# Minibinder substitutions against RecO

The target was DNA repair protein RecO from the Parcubacteria group.

Target sequence: MHFTDAIVLSRIDVGEADAVFSLYTKEYGKVRARAQGVKKENAKLRGHLETLALSHIGFVATKNGERLIYAEASATWPCIRADFERLRAAMYFVSLVDSATFAGEPDPDVWSHLQRAFAALEEQGFEKESFKAFEEGLVRHLGYGGAGDISILGLSIARPV

Starting binder: SKIMVFVSLIMLNKFFKYFEKNKDKLKDDEAIDDFDEFLEELEEEAEEEVKEKMKEEGDEDDEELLEEMLENVKGKASLNKDVFLDQYERYRQQ

All structures and binding outcomes here were computed predictions, not assay results.

1. The first candidate was K2I/K76R. Binder K2 had grazed target D149, and K76 had formed a salt bridge with target D98. Under K2I/K76R, the interface was predicted to become stronger, and this candidate became the parent, the base for further substitutions. I2 packed against target Y144. R76 kept the bridge and added hydrogen bonds to target S95 and the target L9 backbone. Arginine's broader hydrogen-bonding group plausibly helped, although neither substitution was tested alone.

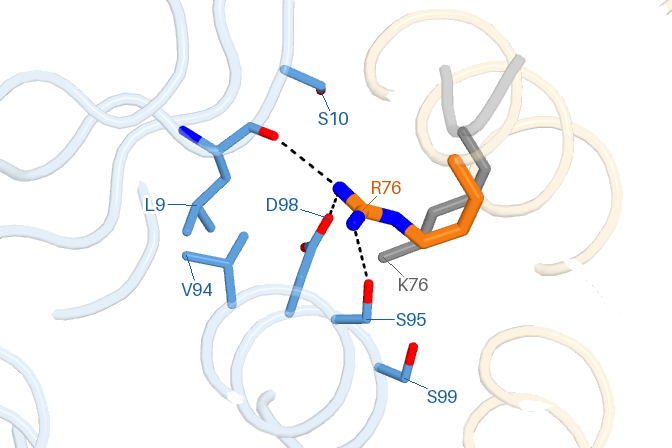
K76R near target L9, S95 and D98, with the old side chain gray, the new one orange and target residues blue. In every panel, a dashed line is a polar contact in that particular model; the description keeps to bonds found in a majority of the models.

2. In N13A/K53L/Y91K, only binder N13 had made steady contact, against target I157 and A158. The predicted affinity flag was down, and the parent stayed. A13 touched the same pair, while L53 and K91 made no lasting target contact. The contacts did not explain the loss.

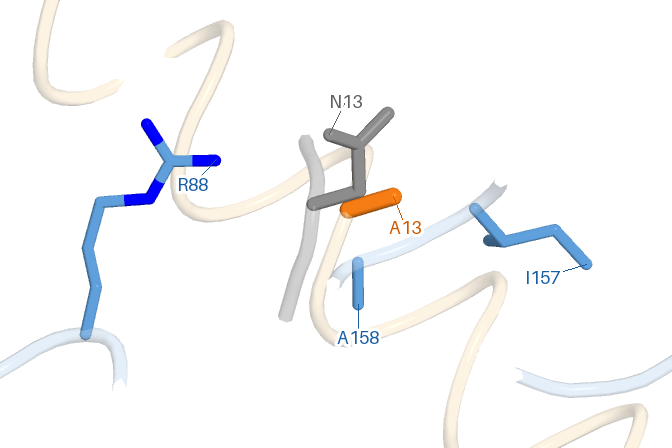
N13A beside target R88, I157 and A158.

3. F19Y added a hydroxyl to a helix 1 ring that had rested on target F84. It was flagged for a predicted affinity loss and dropped. Y19 still met F84, but binder N13 lost its packing and R76 its bond to the target L9 backbone. The cost may have been indirect.

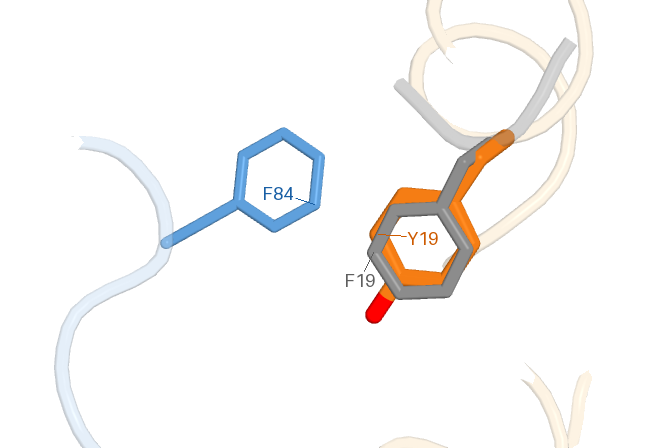
F19Y beside target F84.

4. N13A alone shortened the side chain that had lain against target I157 and A158. It was expected to strengthen the complex and joined the parent. A13 had no steady contact in this model, and binder S8 lost a hydrogen bond to target S99, so contacts did not explain the gain. Alanine's preference for helices might. By comparison, K53L, Y91K or both had probably harmed candidate 2.

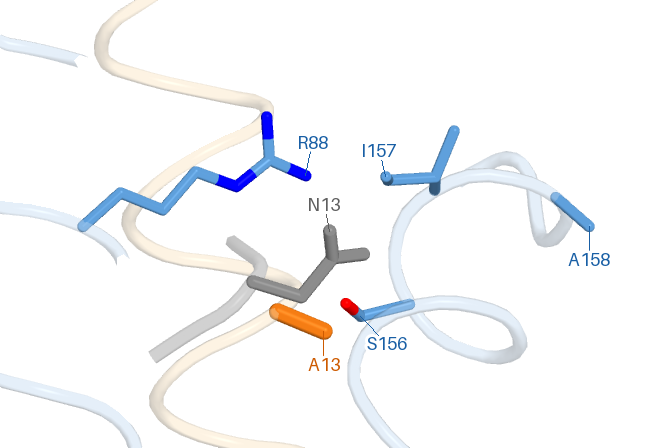
N13A with target R88, S156, I157 and A158.

5. I32V/S78G changed binder I32, which had no stable target contact, and S78, which had hydrogen-bonded to the target R11 backbone. In their presence, modelled binding appeared greatly diminished, and the parent stayed. G78 only brushed R11. Losing the hydroxyl and loosening helix 3 with glycine were plausible causes, though V32 could have disturbed the fold.

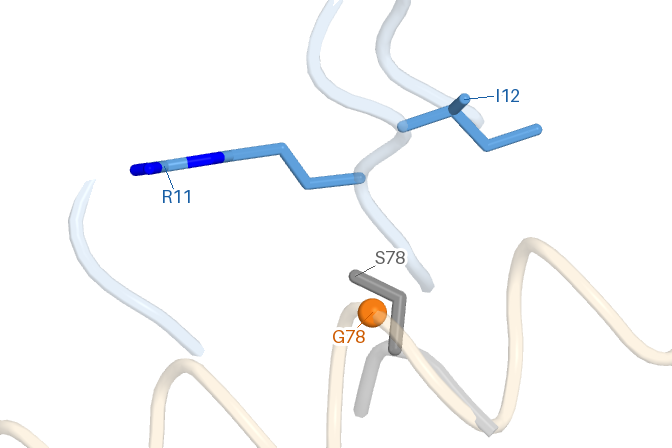
S78G beside target R11 and I12.

6. Before L9I/F19Y/G75A, binder L9 had packed against target Y92 and F19 against target F84, while G75 had skimmed target S10 and I12. The interface was predicted to become weaker, and the candidate was dropped. I9 additionally reached target L155 and I157, Y19 stayed on F84, and A75 made only light contact. Binder N72, R76 and L79 all lost contacts, suggesting a disturbed helix 3, but F19Y had already been unfavorable alone.

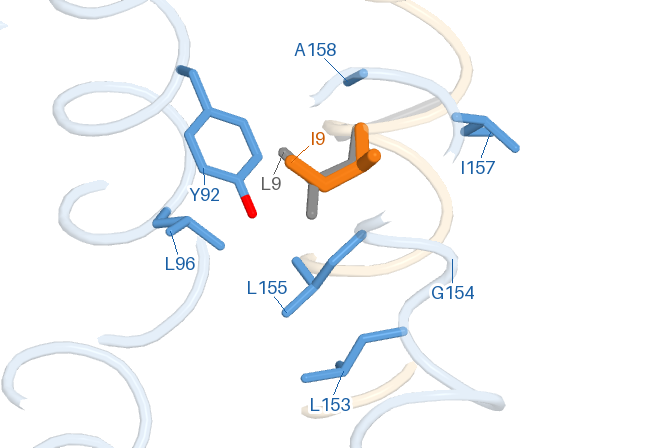
L9I among target Y92, L96, L155 and I157.

7. F15P/E71D replaced binder F15, which had leaned on target M91, and E71, which had grazed target I12 and R32. The predicted affinity flag was sharply down, and the parent stayed. The candidate could not be placed reliably on the target. Proline lacks the backbone NH a helix needs and probably disrupted helix 1, although its effect was not isolated.

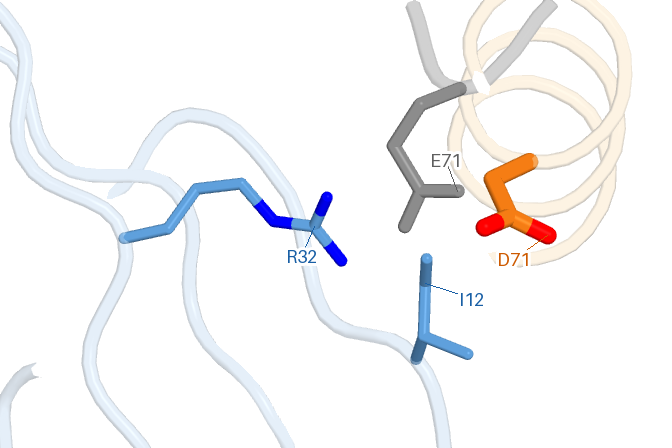
E71D beside target I12 and R32.

8. Next came L12M/F19Y/R76Y. Binder L12 had contacted target M91 and Y92, F19 target F84, and R76 target L9, S95 and D98. The set was expected to weaken the complex greatly and was dropped. M12 and Y19 kept those partners. Y76 hydrogen-bonded to target D98 and S99, but the salt bridge and the bonds to target L9 and S95 were gone, a likely part of the cost.

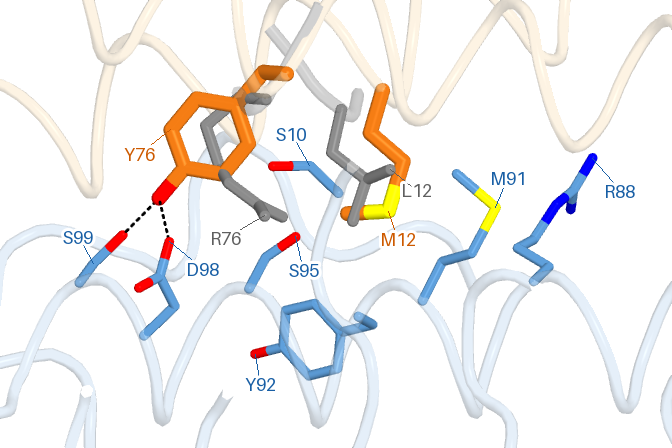
R76Y and L12M with target M91, Y92, S95, D98 and S99.

9. R76I changed only the arginine that had bonded to target L9, S95 and D98. In its presence, computed binding appeared diminished, and R76 was retained. I76 scarcely reached D98. This polar, acidic patch seemed to need a charged hydrogen-bond donor, a role isoleucine could not fill.

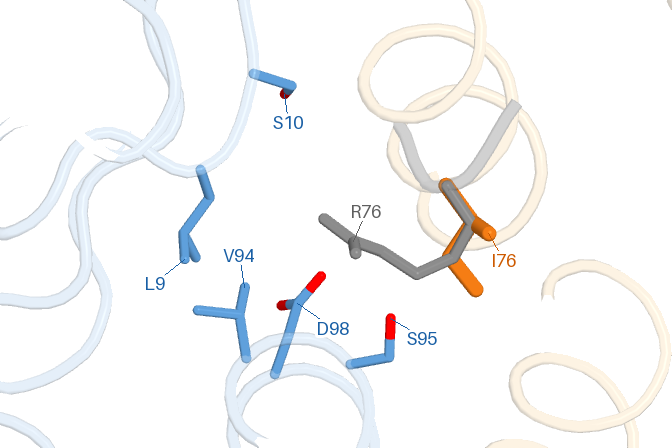
R76I near target L9, S95 and D98.

10. In F19Y/E20D/D86E, binder F19 had rested on target F84, E20 had grazed that ring, and D86 had grazed target R81. The interface was predicted to become stronger, and all three entered the parent. Y19 stayed on F84, D20 formed a salt bridge with target R88, and E86 both packed against and bridged to R81. Since F19Y alone had been unfavorable, the gain probably came from one or both acids, whose new lengths may have suited the arginines.

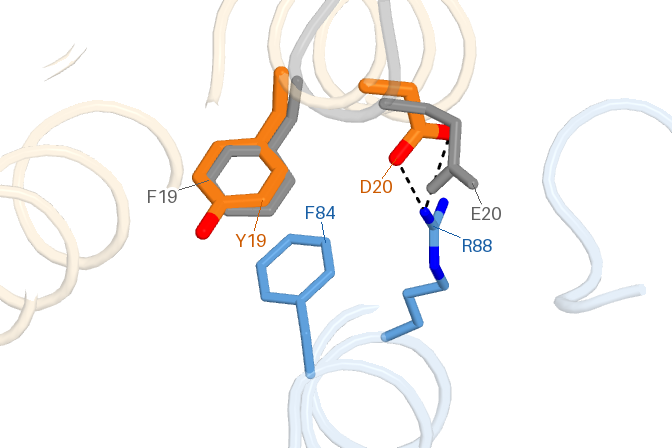
E20D and F19Y beside target F84 and R88.

11. D82F/E86K replaced two helix 3 acids. D82 had bridged to target R11 and hydrogen-bonded to target T51, and E86 had paired with target R81. The computed affinity flag was far down, and the parent stayed. F82 lay against target E50 and T51. K86 bridged to E50 but sat near the positive R81. The lost arginine pairings and new repulsion likely outweighed these contacts.

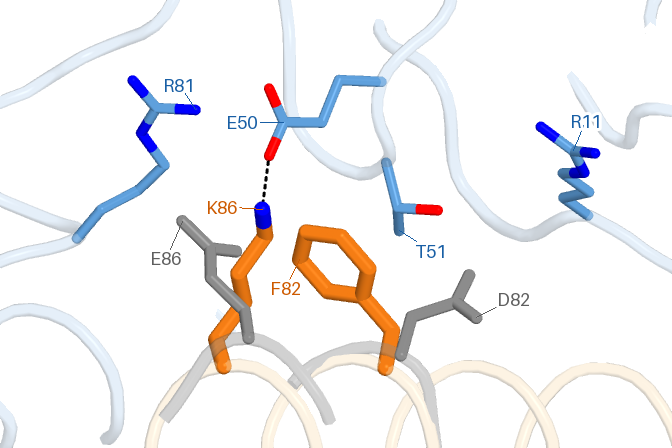
D82F and E86K among target R11, E50, T51 and R81.

12. Before I10V/L79P/E86R, binder I10 had brushed target I157, L79 had packed against target L52 and M91, and E86 had bridged to target R81. The set was flagged for a large predicted affinity loss and dropped. No dependable bound arrangement emerged. Proline within helix 3 and a positive charge facing R81 were both plausible causes.

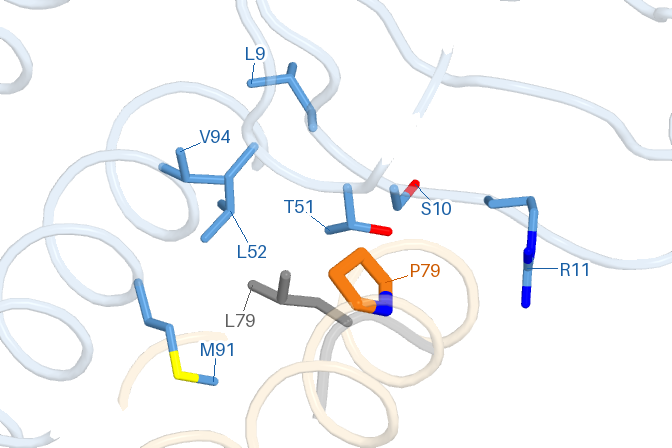
L79P, laid onto the parent's pose, near target T51, L52 and M91.

13. L79E put an acid where leucine had contacted target L52 and M91. It was expected to weaken the complex, and L79 was retained. E79 touched target T51 instead, and binder R76 lost its bond to target S95. A carboxylate was probably a poor match for this nonpolar spot.

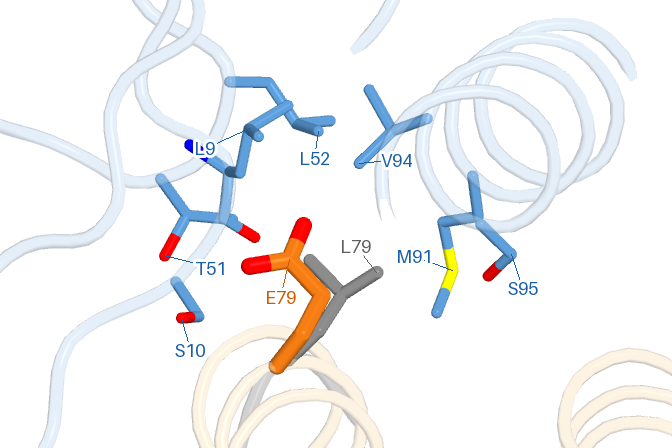
L79E among target T51, L52, M91 and S95.

14. In S1M/G75Y/R76Y, binder S1 had made a backbone hydrogen bond to target Y144, G75 had skimmed target S10 and I12, and R76 had held target L9, S95 and D98. Modelled binding appeared greatly diminished, and the parent stayed. M1 moved onto target A100 and F102, Y75 bonded to target S22 and D98, and Y76 to target D98 and S99. These contacts apparently could not replace the arginine's network or the lost grip of binder S1, I2 and V5 on Y144.

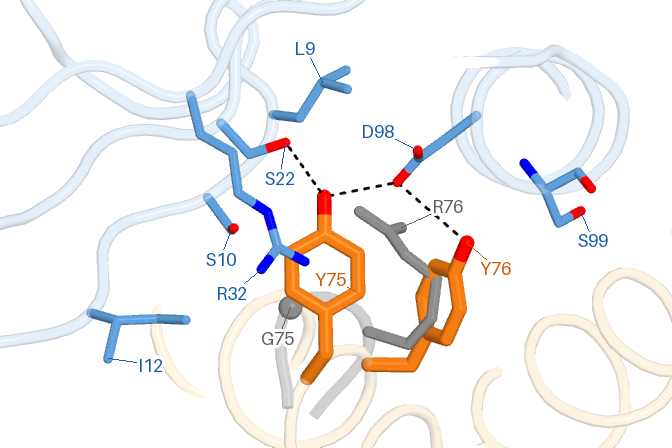
R76Y and G75Y near target L9, S22, D98 and S99.

15. E71F replaced a helix 3 glutamate that had lightly touched target I12 and R32. The interface was predicted to become neither stronger nor weaker, so E71 stayed. F71 packed against both residues, suggesting that extra contact here was worth little.

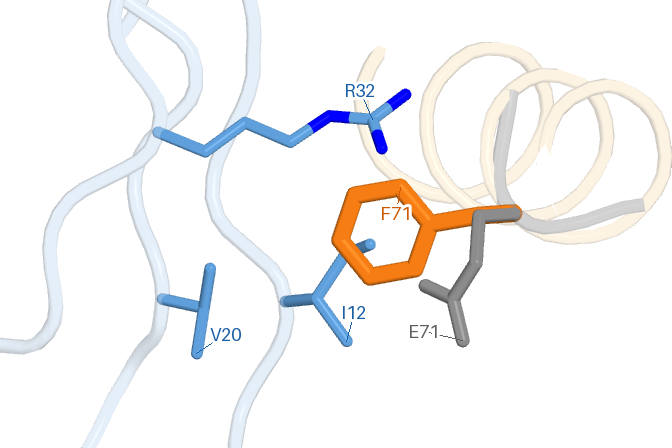
E71F beside target I12, V20 and R32.

16. Before S1A/I10L/F16L, binder S1 had bonded to target Y144, I10 had brushed target I157, and F16 had packed against target F84, R88 and M91. The predicted affinity flag was down, and the set was dropped. A1 kept the backbone bond, L10 grazed target L153, and L16 exchanged M91 for I157. Loss of the broad aromatic ring was a plausible but unisolated cause.

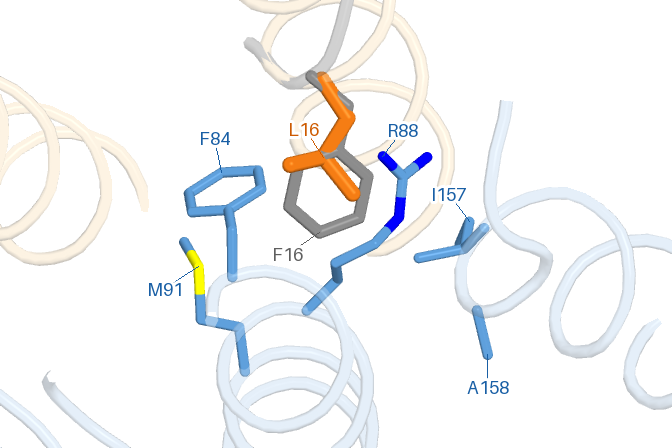
F16L among target F84, R88, M91 and I157.

17. R90K changed an arginine that had hydrogen-bonded to the target R81 backbone and rested on target A82. It was expected to leave the complex about as stable, and R90 stayed. K90 lost the packing but kept the bond, which either donor could apparently supply.

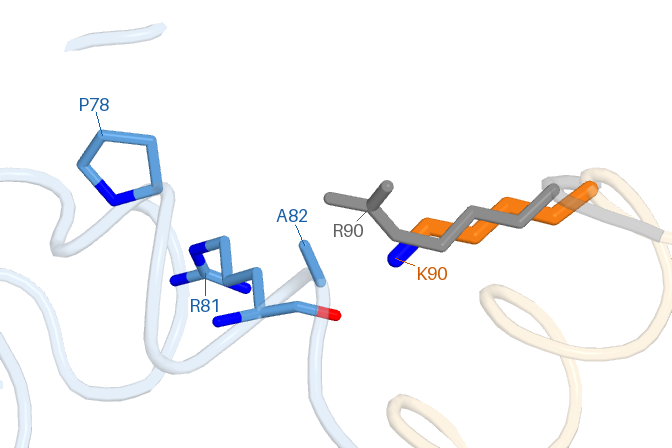
R90K near target P78, R81 and A82.

The best design was candidate 10, carrying K2I/N13A/F19Y/E20D/K76R/D86E. It was predicted to bind far better than the starting binder, with a confidently modelled interface.

Final binder: SIIMVFVSLIMLAKFFKYYDKNKDKLKDDEAIDDFDEFLEELEEEAEEEVKEKMKEEGDEDDEELLEEMLENVKGRASLNKDVFLEQYERYRQQ

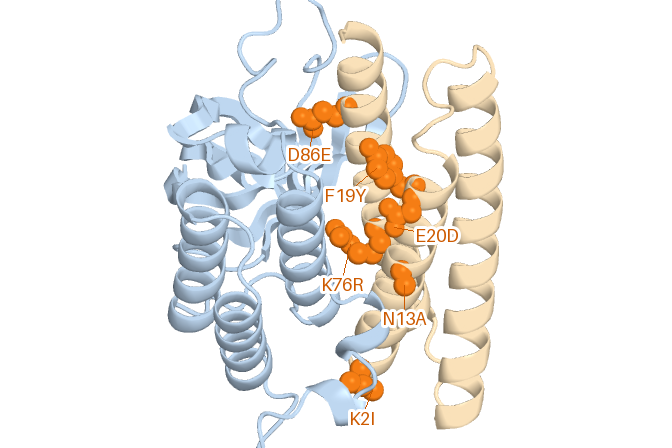
The final complex, with the target pale blue, the binder pale orange and side chains that differ from the start as orange spheres.

Overall, the predictions favored a nonpolar core, with binder L9, L12, F15, F16, L79 and V83 covering the surface around target M91 and Y92, and binder I2 and V5 against target Y144. Around it they favored matched polar groups: arginine at binder position 76 for target S95 and D98, serine at 78 for the target R11 backbone, and acids at 20, 82 and 86 facing target R88, R11 and R81, respectively. Single substitutions supported binder A13, R76 and L79, while the other preferences rested on grouped changes or contacts alone. Position 71 tolerated phenylalanine, and 90 tolerated lysine. The predictions disfavored uncharged residues at 76, an acid at 79 and F19Y alone, as well as candidates with proline in an interface helix, glycine at 78 or a positive charge at 86.